# Reshaping an antibody interface on 4-carboxymuconolactone decarboxylase

The starting design was an antibody Fv set against a bacterial 4-carboxymuconolactone decarboxylase, with its heavy chain (HC) and light chain (LC) meeting over a short loop and the flanking helices.

Target: MPIEGFEAGLKVRREVLGDEYVDRAFEGVTDFDREFQEFVTATAWGQVWTRDGLSRRDRSLLNLGMLAALGKSTELATHIRAGLGNGVTPDEISEVFRQVFIYCGAPAARAARRIAKQVLRDQGVDA

Starting design: VH: EVQLQQSGPELEKPGASVKISCKASGYTFTDYYMNWVKQSNGKSLEWIGNISPYRGFKSYNQKFKGRATLTVDKSSSTAYMQLKSLTSEDSAVYYCARVYKHPQGMDYWGQGTTLTVSS VL: DIQMTQSPASLSASVGETVTITCRASKNIFDMVAWYQQKQGKSPQLLVYNANNLAEGVPSRFSGSGSGTQFSLKINSLQPEDFGSYYCQHENPIRSTFGGGTKLEIK

Here is the predicted structure of the unmutated complex.
């Protein structure tokens, strides 16, 4: 059965993460992870990111906080780059990690700031 | 009432440096990024870069990186753009323009500063 | 980075006509487009942000549309004060690009 929301999810995923990133994500897919990639696209992107209860900017900022708190370095770096490309500012990213420090602890916030500093540098932002 | 008041016209020789100011009033200075835009021949618009007066983050168009320097003075609510190693191609009108920290376009612009670079 | 190809470069129209200016982005930028009007001898003024939101004080005869790579600015019932130059912009807080501009002249 086709997974409900895949086409809508693919559209939003490309808008948020960029065509090049999504193309690479699907080019690397094998039988081992095809169903997972399709499911993530259909559910996360097609059934959550498509909702208008929070804007895409708000969802991006929320995501940065959660990924920082969980210590998901690769995903955090990806979503910082995506956020910058979609209008999240360096100041907003810094504010998210202040919130992470207060509610999730200094080690999580410090690690997140280190990742963001490198992403900002790679994107041409002078701190 | 929001105002961005830029410094007056500049006349410089090739190889010199210039520093253009943009004094902001009528709003909370640290809530807005200050952007700088070059207009050549009264038509072409080029983004030079921006600076956050809140945390000091700066981003530059690669074309201007290394030659342009953006700074702010929070105490006077003034932004500055310095351009060094001037050539005749730098002759243009330069604008400052603010963008809210949750971006919604460049909603207010300075009056422009004319720079003429000639030998 | 992102190129913004704006067309037409110039346009002549009569008062009361409807005109459309277009802008094409070299990559998918979703709705991150702003539009500006610049009258002769004046600074640019914001008309539209995020593709379709009118800036404060802008008459409702202006509208923006588009998503992805194709964007348009439409002016209904053209007025004498609408002549001037129009620019699209890829609005991005760390990197921005303007279109080449459209000069709108009244016949």
């Amino acid at each position: 059965m086709p997974i409900e929301g895949f086409e809508a999810g693919l559209k939003v995923r490309r808008e948020v993460l960029g065509d090049e990133y999504v193309d690479r994500a699907f080019e690397g897919v094998t039988d081992f992870d095809r169903e997972f990639q399709e499911f993530v696209t259909a559910t996360a992107w097609g059934q959550v990111w498509t909702r208008d209860g929070l804007s895409r900017r708000d969802r991006s900022l929320l995501n940065l906080g959660m990924l920082a708190a969980l210590g998901k370095s690769t995903e955090l770096a990806t979503h910082i780059r995506a956020g910058l490309g979609n209008g999240v500012t360096p100041d907003e990213i810094s504010e998210v990690f202040r919130q992470v420090f207060i509610y999730c602890g200094a080690p999580a916030a410090r690690a997140a700031r280190r990742i963001a500093k490198q992403v900002l540098r790679d994107q041409g932002v002078d701190a | 009432e929001v105002q961005l008041q830029q410094s007056g016209p500049e006349l410089e020789k090739p190889g010199a440096s210039v520093k253009i100011s943009c004094k902001a009033s009528g709003y909370t200075f640290t809530d807005y990024y200050m952007n700088w835009v070059k207009q050549s021949n009264g038509k072409s618009l080029e983004w030079i870069g921006n600076i956050s007066p809140y945390r000091g983050f700066k981003s530059y168009n690669q074309k201007f990186k290394g030659r342009a320097t953006l700074t702010v003075d929070k105490s006077s609510s003034t932004a500055y753009m310095q351009l060094k190693s001037l050539t005749s191609e730098d002759s243009a009108v330069y604008y400052c323009a603010r963008v809210y920290k949750h971006p919604q376009g460049m909603d207010y612009w300075g009056q422009g500063t004319t720079l003429t670079v000639s030998s | 980075d992102i190129q913004m190809t704006q067309s037409p470069a110039s346009l002549s129209a009569s008062v009361g006509e409807t005109v459309t200016i277009t802008c094409r982005a070299s990559k998918n930028i979703f709705d991150m487009v702003a539009w500006y009007q610049q009258k002769q001898g004046k600074s640019p003024q914001l008309l539209v942000y995020n593709a379709n939101n009118l800036a404060e004080g802008v008459p409702s005869r202006f509208s923006g549309s588009g998503s992805g790579t194709q964007f348009s600015l439409k002016i209904n019932s053209l007025q004498p004060e609408d002549f001037g130059s129009y620019y699209c912009q890829h609005e991005n807080p760390i990197r921005s690009t303007f279109g080449g501009g459209t000069k709108l002249e009244i016949k």

Numbering runs sequentially along each chain, and residues without an HC or LC label belong to the target. The HC loops surrounded T89 to E92 and reached the C-terminal tail. The LC loops covered L84 to G87 and extended to E15 and R56.

All structures and binding changes here were computed by a model, not measured. Each round made its swaps in the best design so far, called the template.

## Round 1

HC Y54E replaced a tyrosine that lay against D91 and hydrogen-bonded to E95, while HC P103G removed a proline resting on T89. Predicted binding was essentially unchanged, and the template stayed.

The glycine made no lasting contact, and the glutamate faced the like charges of D91 and E95. A new salt bridge from HC R55 to D91 may have compensated.

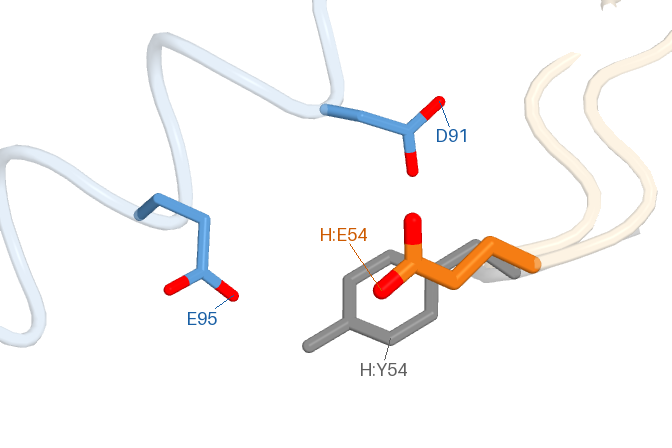
HC Y54E beside D91 and E95, with the old side chain gray, the new one orange and target residues blue. Each close-up shows one of several predicted models, with close polar atoms joined by dashes; the text goes by what most predictions agree on, which may be fewer bonds.

## Round 2

HC S52K replaced a serine hydrogen-bonded to D91, and HC H102N a histidine bonded to R57 and E92. The variant was expected to be a far weaker binder and was discarded.

The model could not place it reliably. Lysine complements D91 in charge but may be too long for the serine's space.

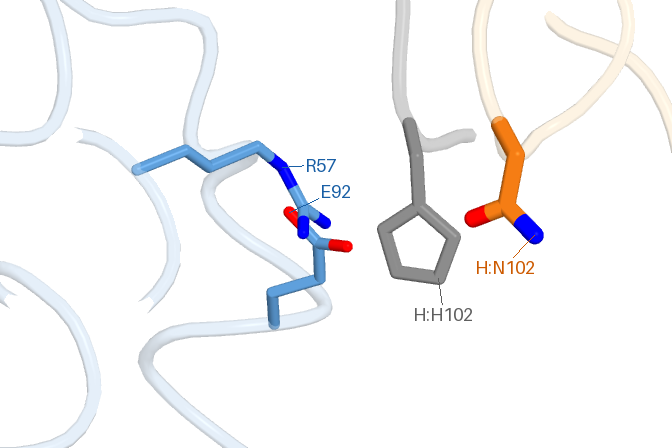
HC H102N with R57 and E92.

## Round 3

LC F30N exchanged a ring lying on E15 and R56, and LC M32V shortened a side chain touching N86. The result was neither a better nor a poorer predicted binder, so the template stood.

The asparagine hydrogen-bonded to R56 and N86, and the valine still touched N86. This polar patch apparently did not require an aromatic partner.

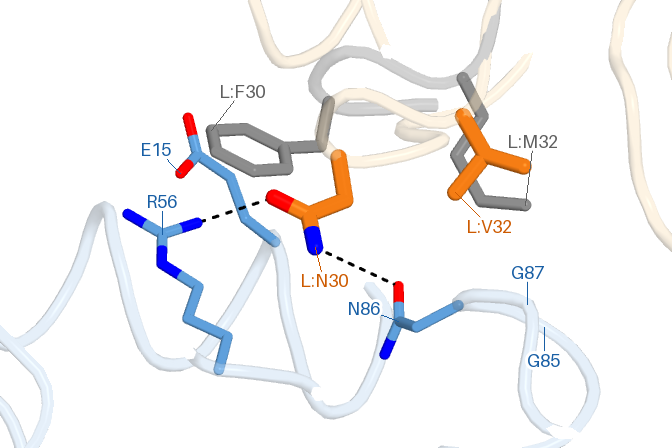
LC F30N and M32V near E15, R56 and N86.

## Round 4

HC Y33F and S52D altered residues that hydrogen-bonded to D91. HC F57Y added a hydroxyl to the ring covering P90, D91, V125 and A127. This poorer predicted binder was set aside.

HC F33 and D52 had no stable target contact, and HC Y57 lost V125. Removing hydrogen-bond donors from D91 while bringing another carboxylate close was probably costly.

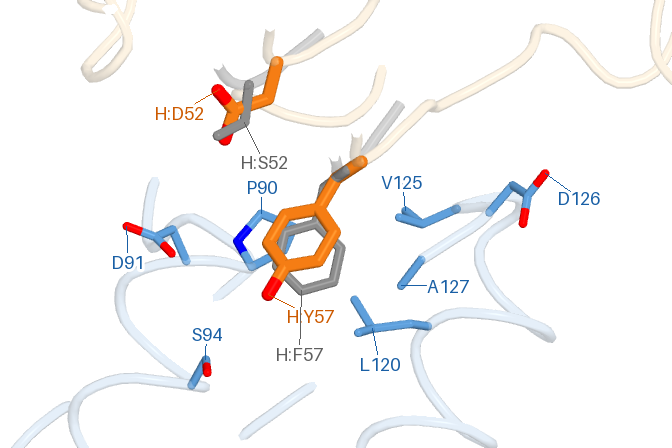
HC F57Y and S52D near P90, D91, V125 and A127.

## Round 5

HC Y54I replaced the tyrosine touching D91 and E95, and LC N92P an asparagine bonded to the backbone of L84 and G85. The pair was expected to give a weaker binder and was dropped.

The isoleucine still touched D91, but the proline made no lasting contact. Since round 1 had tolerated losing the tyrosine, the proline was the likelier culprit.

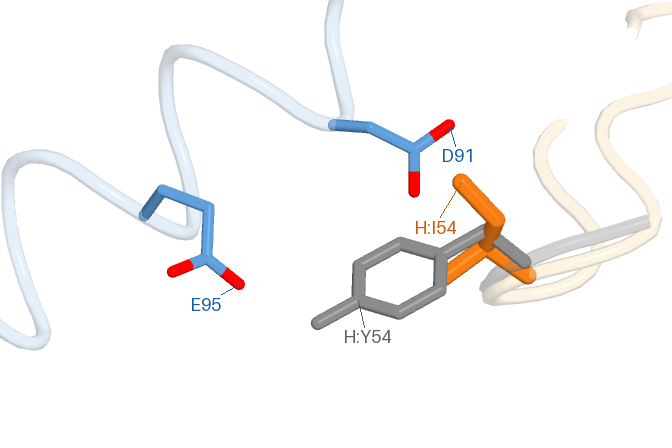
HC Y54I beside D91 and E95.

## Round 6

HC R55K changed an arginine lying on D91 near R98 and R113. HC K101Y replaced a lysine that only grazed T89 and E92, and LC F30M the ring on E15 and R56. An equally good predicted binder resulted, leaving the template in place.

HC Y101 touched E92 and bonded through its backbone to T89, while LC M30 shifted to N86. HC K55 still put positive charge near R98, so any repulsion there probably persisted.

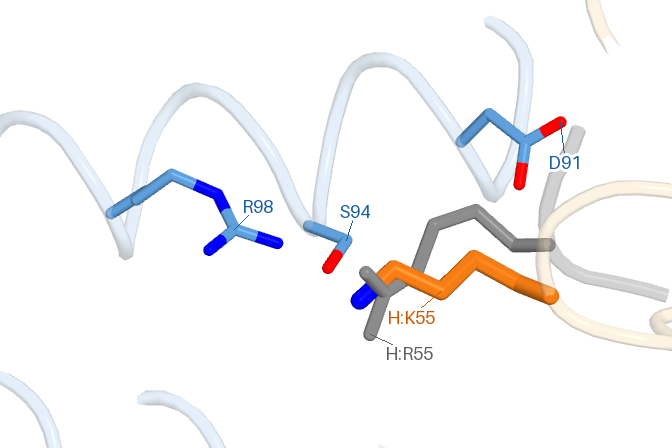
HC R55K with D91, S94 and R98.

## Round 7

HC Y33F again removed a hydroxyl serving D91. HC F57I replaced the ring between P90 and the tail, and LC P93M a proline seated on G87 and T89. A much poorer predicted binder emerged and was rejected.

No dependable structure was obtained. All the swaps were nonpolar, suggesting that hydrophobicity could not substitute for shape and hydrogen bonding.

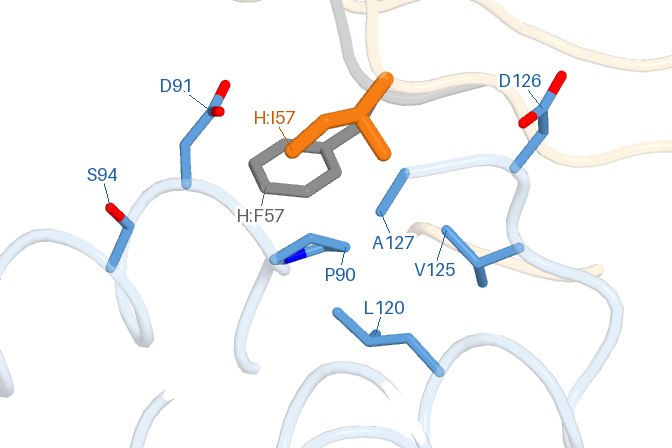
HC F57I near P90, L120, V125 and A127.

## Round 8

HC K58R changed a residue whose backbone paired with D126, and HC S59Y enlarged one that brushed G124 and V125. LC P93G removed the ring on G87 and T89. The design was expected to be a weaker binder and was not kept.

The D126 bond survived and the tyrosine settled against G124 and V125. LC G93 traded its packing for a backbone bond to L84, so losing the proline's fit may have outweighed the gains.

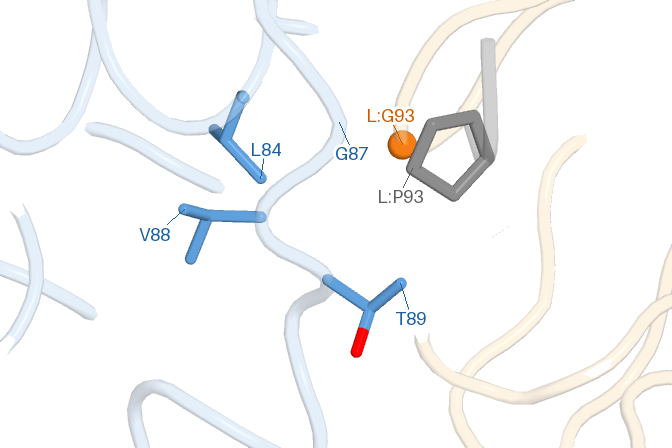
LC P93G with L84, G87, V88 and T89.

## Round 9

HC K58N and S59D changed the residues beside G124 to D126, and LC N92D the asparagine bonded to L84 and G85. This far poorer predicted binder was abandoned.

Its position on the target was uncertain. Plausibly, the new carboxylates were repelled by the acidic tail and by backbone carbonyls.

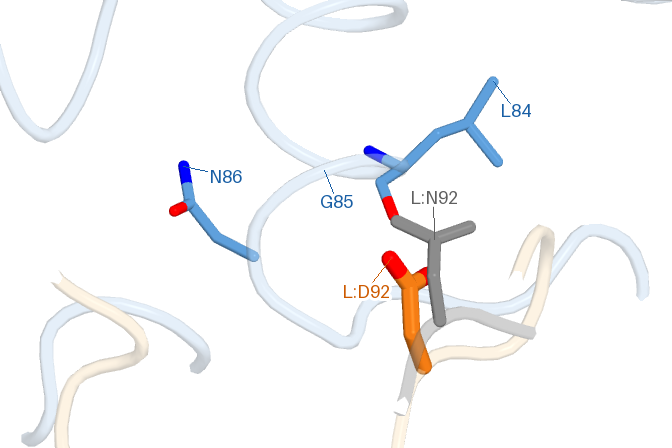
LC N92D with L84, G85 and N86.

## Round 10

HC H102N again replaced the partner of R57 and E92. LC P93Y changed the proline on G87 and T89, and LC I94V trimmed a side chain touching L84, P90, Q123 and V125. The combination was a poorer predicted binder, and the template remained.

The asparagine lost E92 and only skimmed R57, the tyrosine lost G87, and the valine no longer reached P90. Each loss could have contributed.

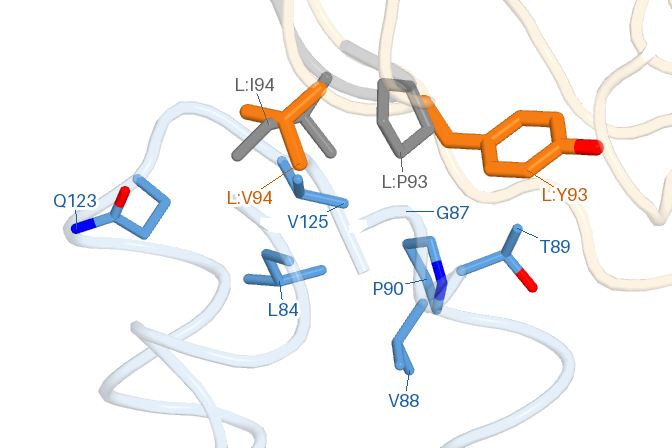
LC I94V and P93Y near L84, G87, T89, P90 and V125.

## Round 11

LC F30N again replaced the ring on E15 and R56, now with LC N92H at the residue bonded to L84 and G85. This design was expected to be a stronger binder and became the template.

LC N30 hydrogen-bonded to R56 and N86. LC H92 gave up the backbone bonds but lay against L84, as LC P93 now did too. Because LC F30N had brought no gain in round 3, better coverage of L84 was a likely reason, though neither swap was tested alone.

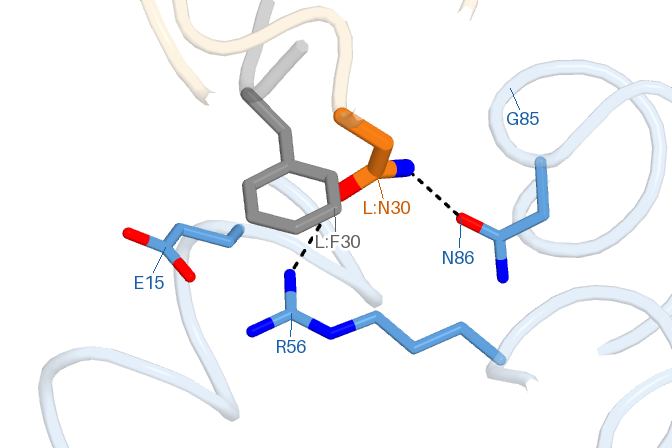
LC F30N with E15, R56, G85 and N86.

## Round 12

HC S52T added a methyl group to the serine bonded to D91, and HC K101H replaced the lysine grazing T89 and E92. The outcome was a poorer predicted binder, and neither swap was retained.

The histidine stayed peripheral. The threonine touched D91 without hydrogen-bonding, and HC Y33 lost its bond to that side chain too. Even slight extra bulk may have disturbed this arrangement.

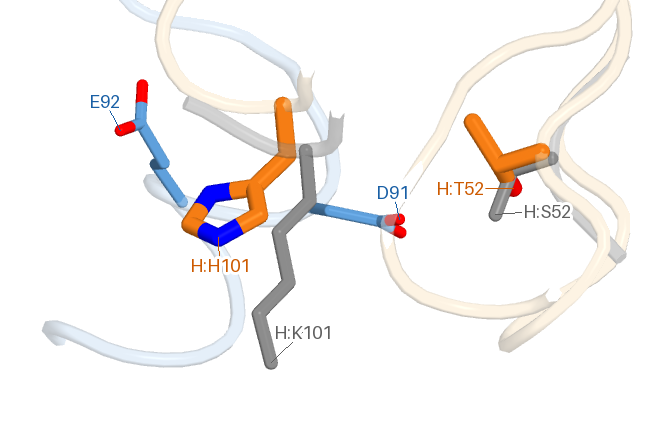
HC K101H and S52T with D91 and E92.

## Round 13

HC K101R changed the same lysine, LC E91M a residue without lasting target contact, and LC R95F an arginine hydrogen-bonded to Q123. The variant was expected to be about as strong a binder as the template, which stayed.

HC R101 bonded through its backbone to T89, while neither new LC residue engaged the target. The Q123 bonds were either dispensable or compensated.

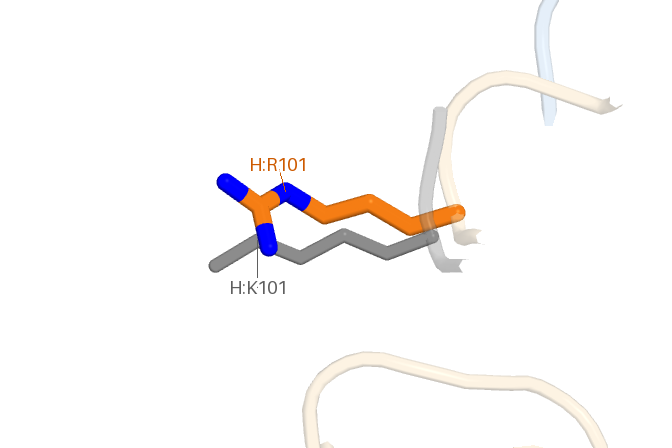
Close-up of HC K101R, with no target residue near enough to be drawn.

## Round 14

HC S59D replaced the serine brushing G124 and V125, and LC N28L an asparagine touching E15. A far weaker binder was predicted, and the pair was discarded.

The aspartate lay on V125 and the leucine on R14 and E15, so the contacts did not explain the drop. HC S59D had also featured in round 9, hinting that negative charge suits the tail poorly.

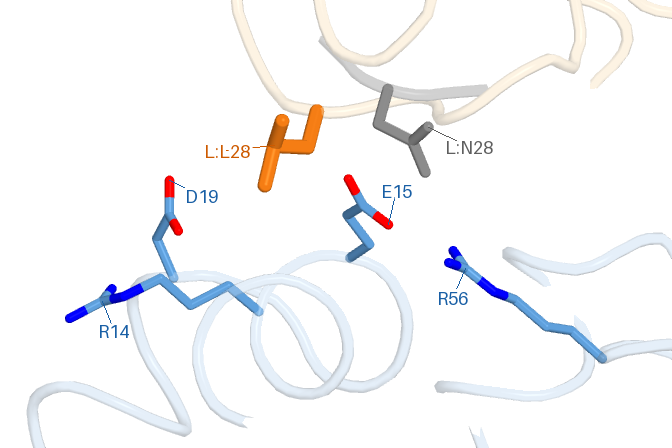
LC N28L near R14, E15, D19 and R56.

## Round 15

HC S52N enlarged the serine bonded to D91, and HC F57D replaced the ring spanning P90 to the tail. This was a much poorer predicted binder and went no further.

The asparagine kept a bond to D91, but HC Y33 lost its grip on that side chain. The aspartate hardly reached P90, V125 or D126, probably leaving a nonpolar patch uncovered while adding charge among acidic residues.

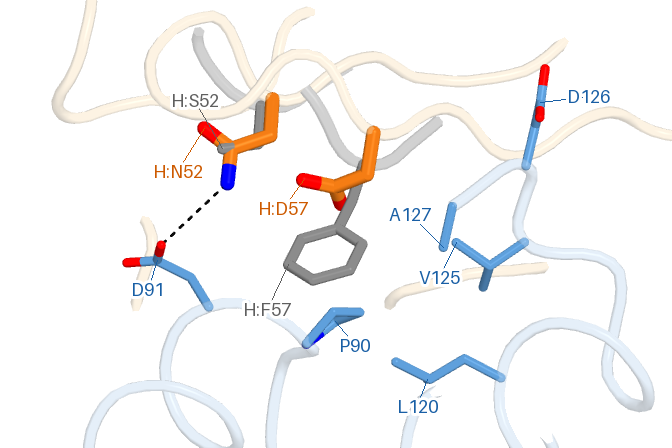
HC F57D and S52N near P90, D91, V125 and D126.

## Round 16

HC Y54R replaced the tyrosine on D91 and E95, HC K101I the lysine grazing T89 and E92, and HC P103G the proline on T89. Together they gave a better predicted binder, which became the template.

HC I101 lay against D91 and bonded through its backbone to T89. HC R54 only brushed D91, HC G103 made no stable contact, and HC R55 gained a salt bridge to D91. That bridge and the T89 bond had both appeared earlier without benefit, so isoleucine packing or added positive charge near the acidic helix may have mattered more.

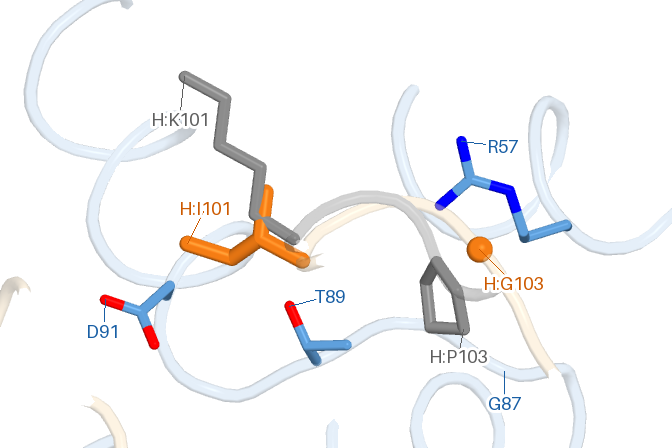
HC K101I and P103G with R57, G87, T89 and D91.

## Round 17

HC R55Y replaced an arginine that now contacted S94 and formed salt bridges with D91 and E95, close to R98. HC Q104E changed a glutamine bonded to the backbone of G87. The resulting design was expected to be a stronger binder and became the template.

The tyrosine lay on D91 and S94 and hydrogen-bonded to both E95 and R98, while the glutamate made no lasting contact. A hydroxyl can donate and accept hydrogen bonds, so it probably suited this mixed-charge surface better than arginine, although the swaps were not separated.

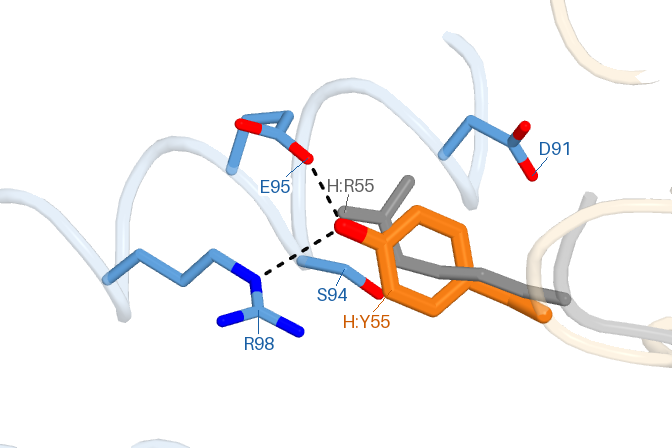
HC R55Y with D91, S94, E95 and R98.

## What the target wants from a binder

The best design carried LC F30N and N92H with HC Y54R, R55Y, K101I, P103G and Q104E. It was a far better predicted binder than the start, and its interface was modelled with confidence.

Final design: VH: EVQLQQSGPELEKPGASVKISCKASGYTFTDYYMNWVKQSNGKSLEWIGNISPRYGFKSYNQKFKGRATLTVDKSSSTAYMQLKSLTSEDSAVYYCARVYIHGEGMDYWGQGTTLTVSS VL: DIQMTQSPASLSASVGETVTITCRASKNINDMVAWYQQKQGKSPQLLVYNANNLAEGVPSRFSGSGSGTQFSLKINSLQPEDFGSYYCQHEHPIRSTFGGGTKLEIK

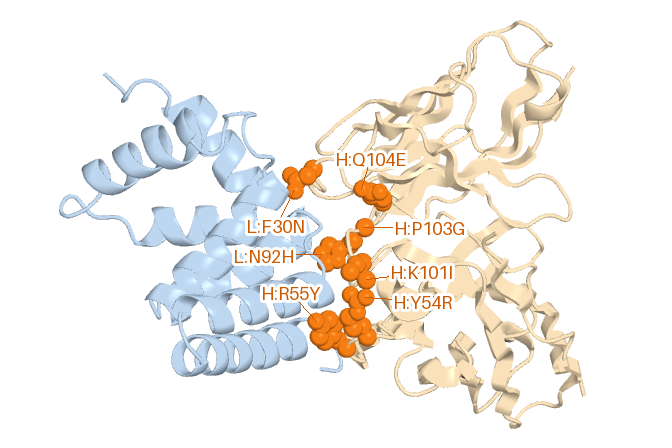
The whole final complex, with the target pale blue, the binder pale orange and side chains that differ from the start as orange spheres.

Most swaps came in groups, so preferences at single positions remain inferences. Around D91, the predictions favor precisely sized hydrogen-bond donors, HC Y33 and S52, with HC I101 packed alongside and HC H102 bonded to E92. Between E95 and R98 they favor a neutral, hydroxyl-bearing ring, HC Y55.

The nonpolar surface of L84, P90, L120 and V125 appears to want close-fitting cover from HC F57 and LC H92, P93 and I94. At the edges, a small polar LC N30 suits N86, and HC K58 holds D126 through its backbone.

The predictions disfavor extra bulk at HC 52, loss of the HC Y33 hydroxyl, and replacement of HC F57, HC H102 or LC P93. They also disfavor aspartate at HC 52, 57 or 59, beside D91 and the acidic tail, and proline or aspartate at LC 92.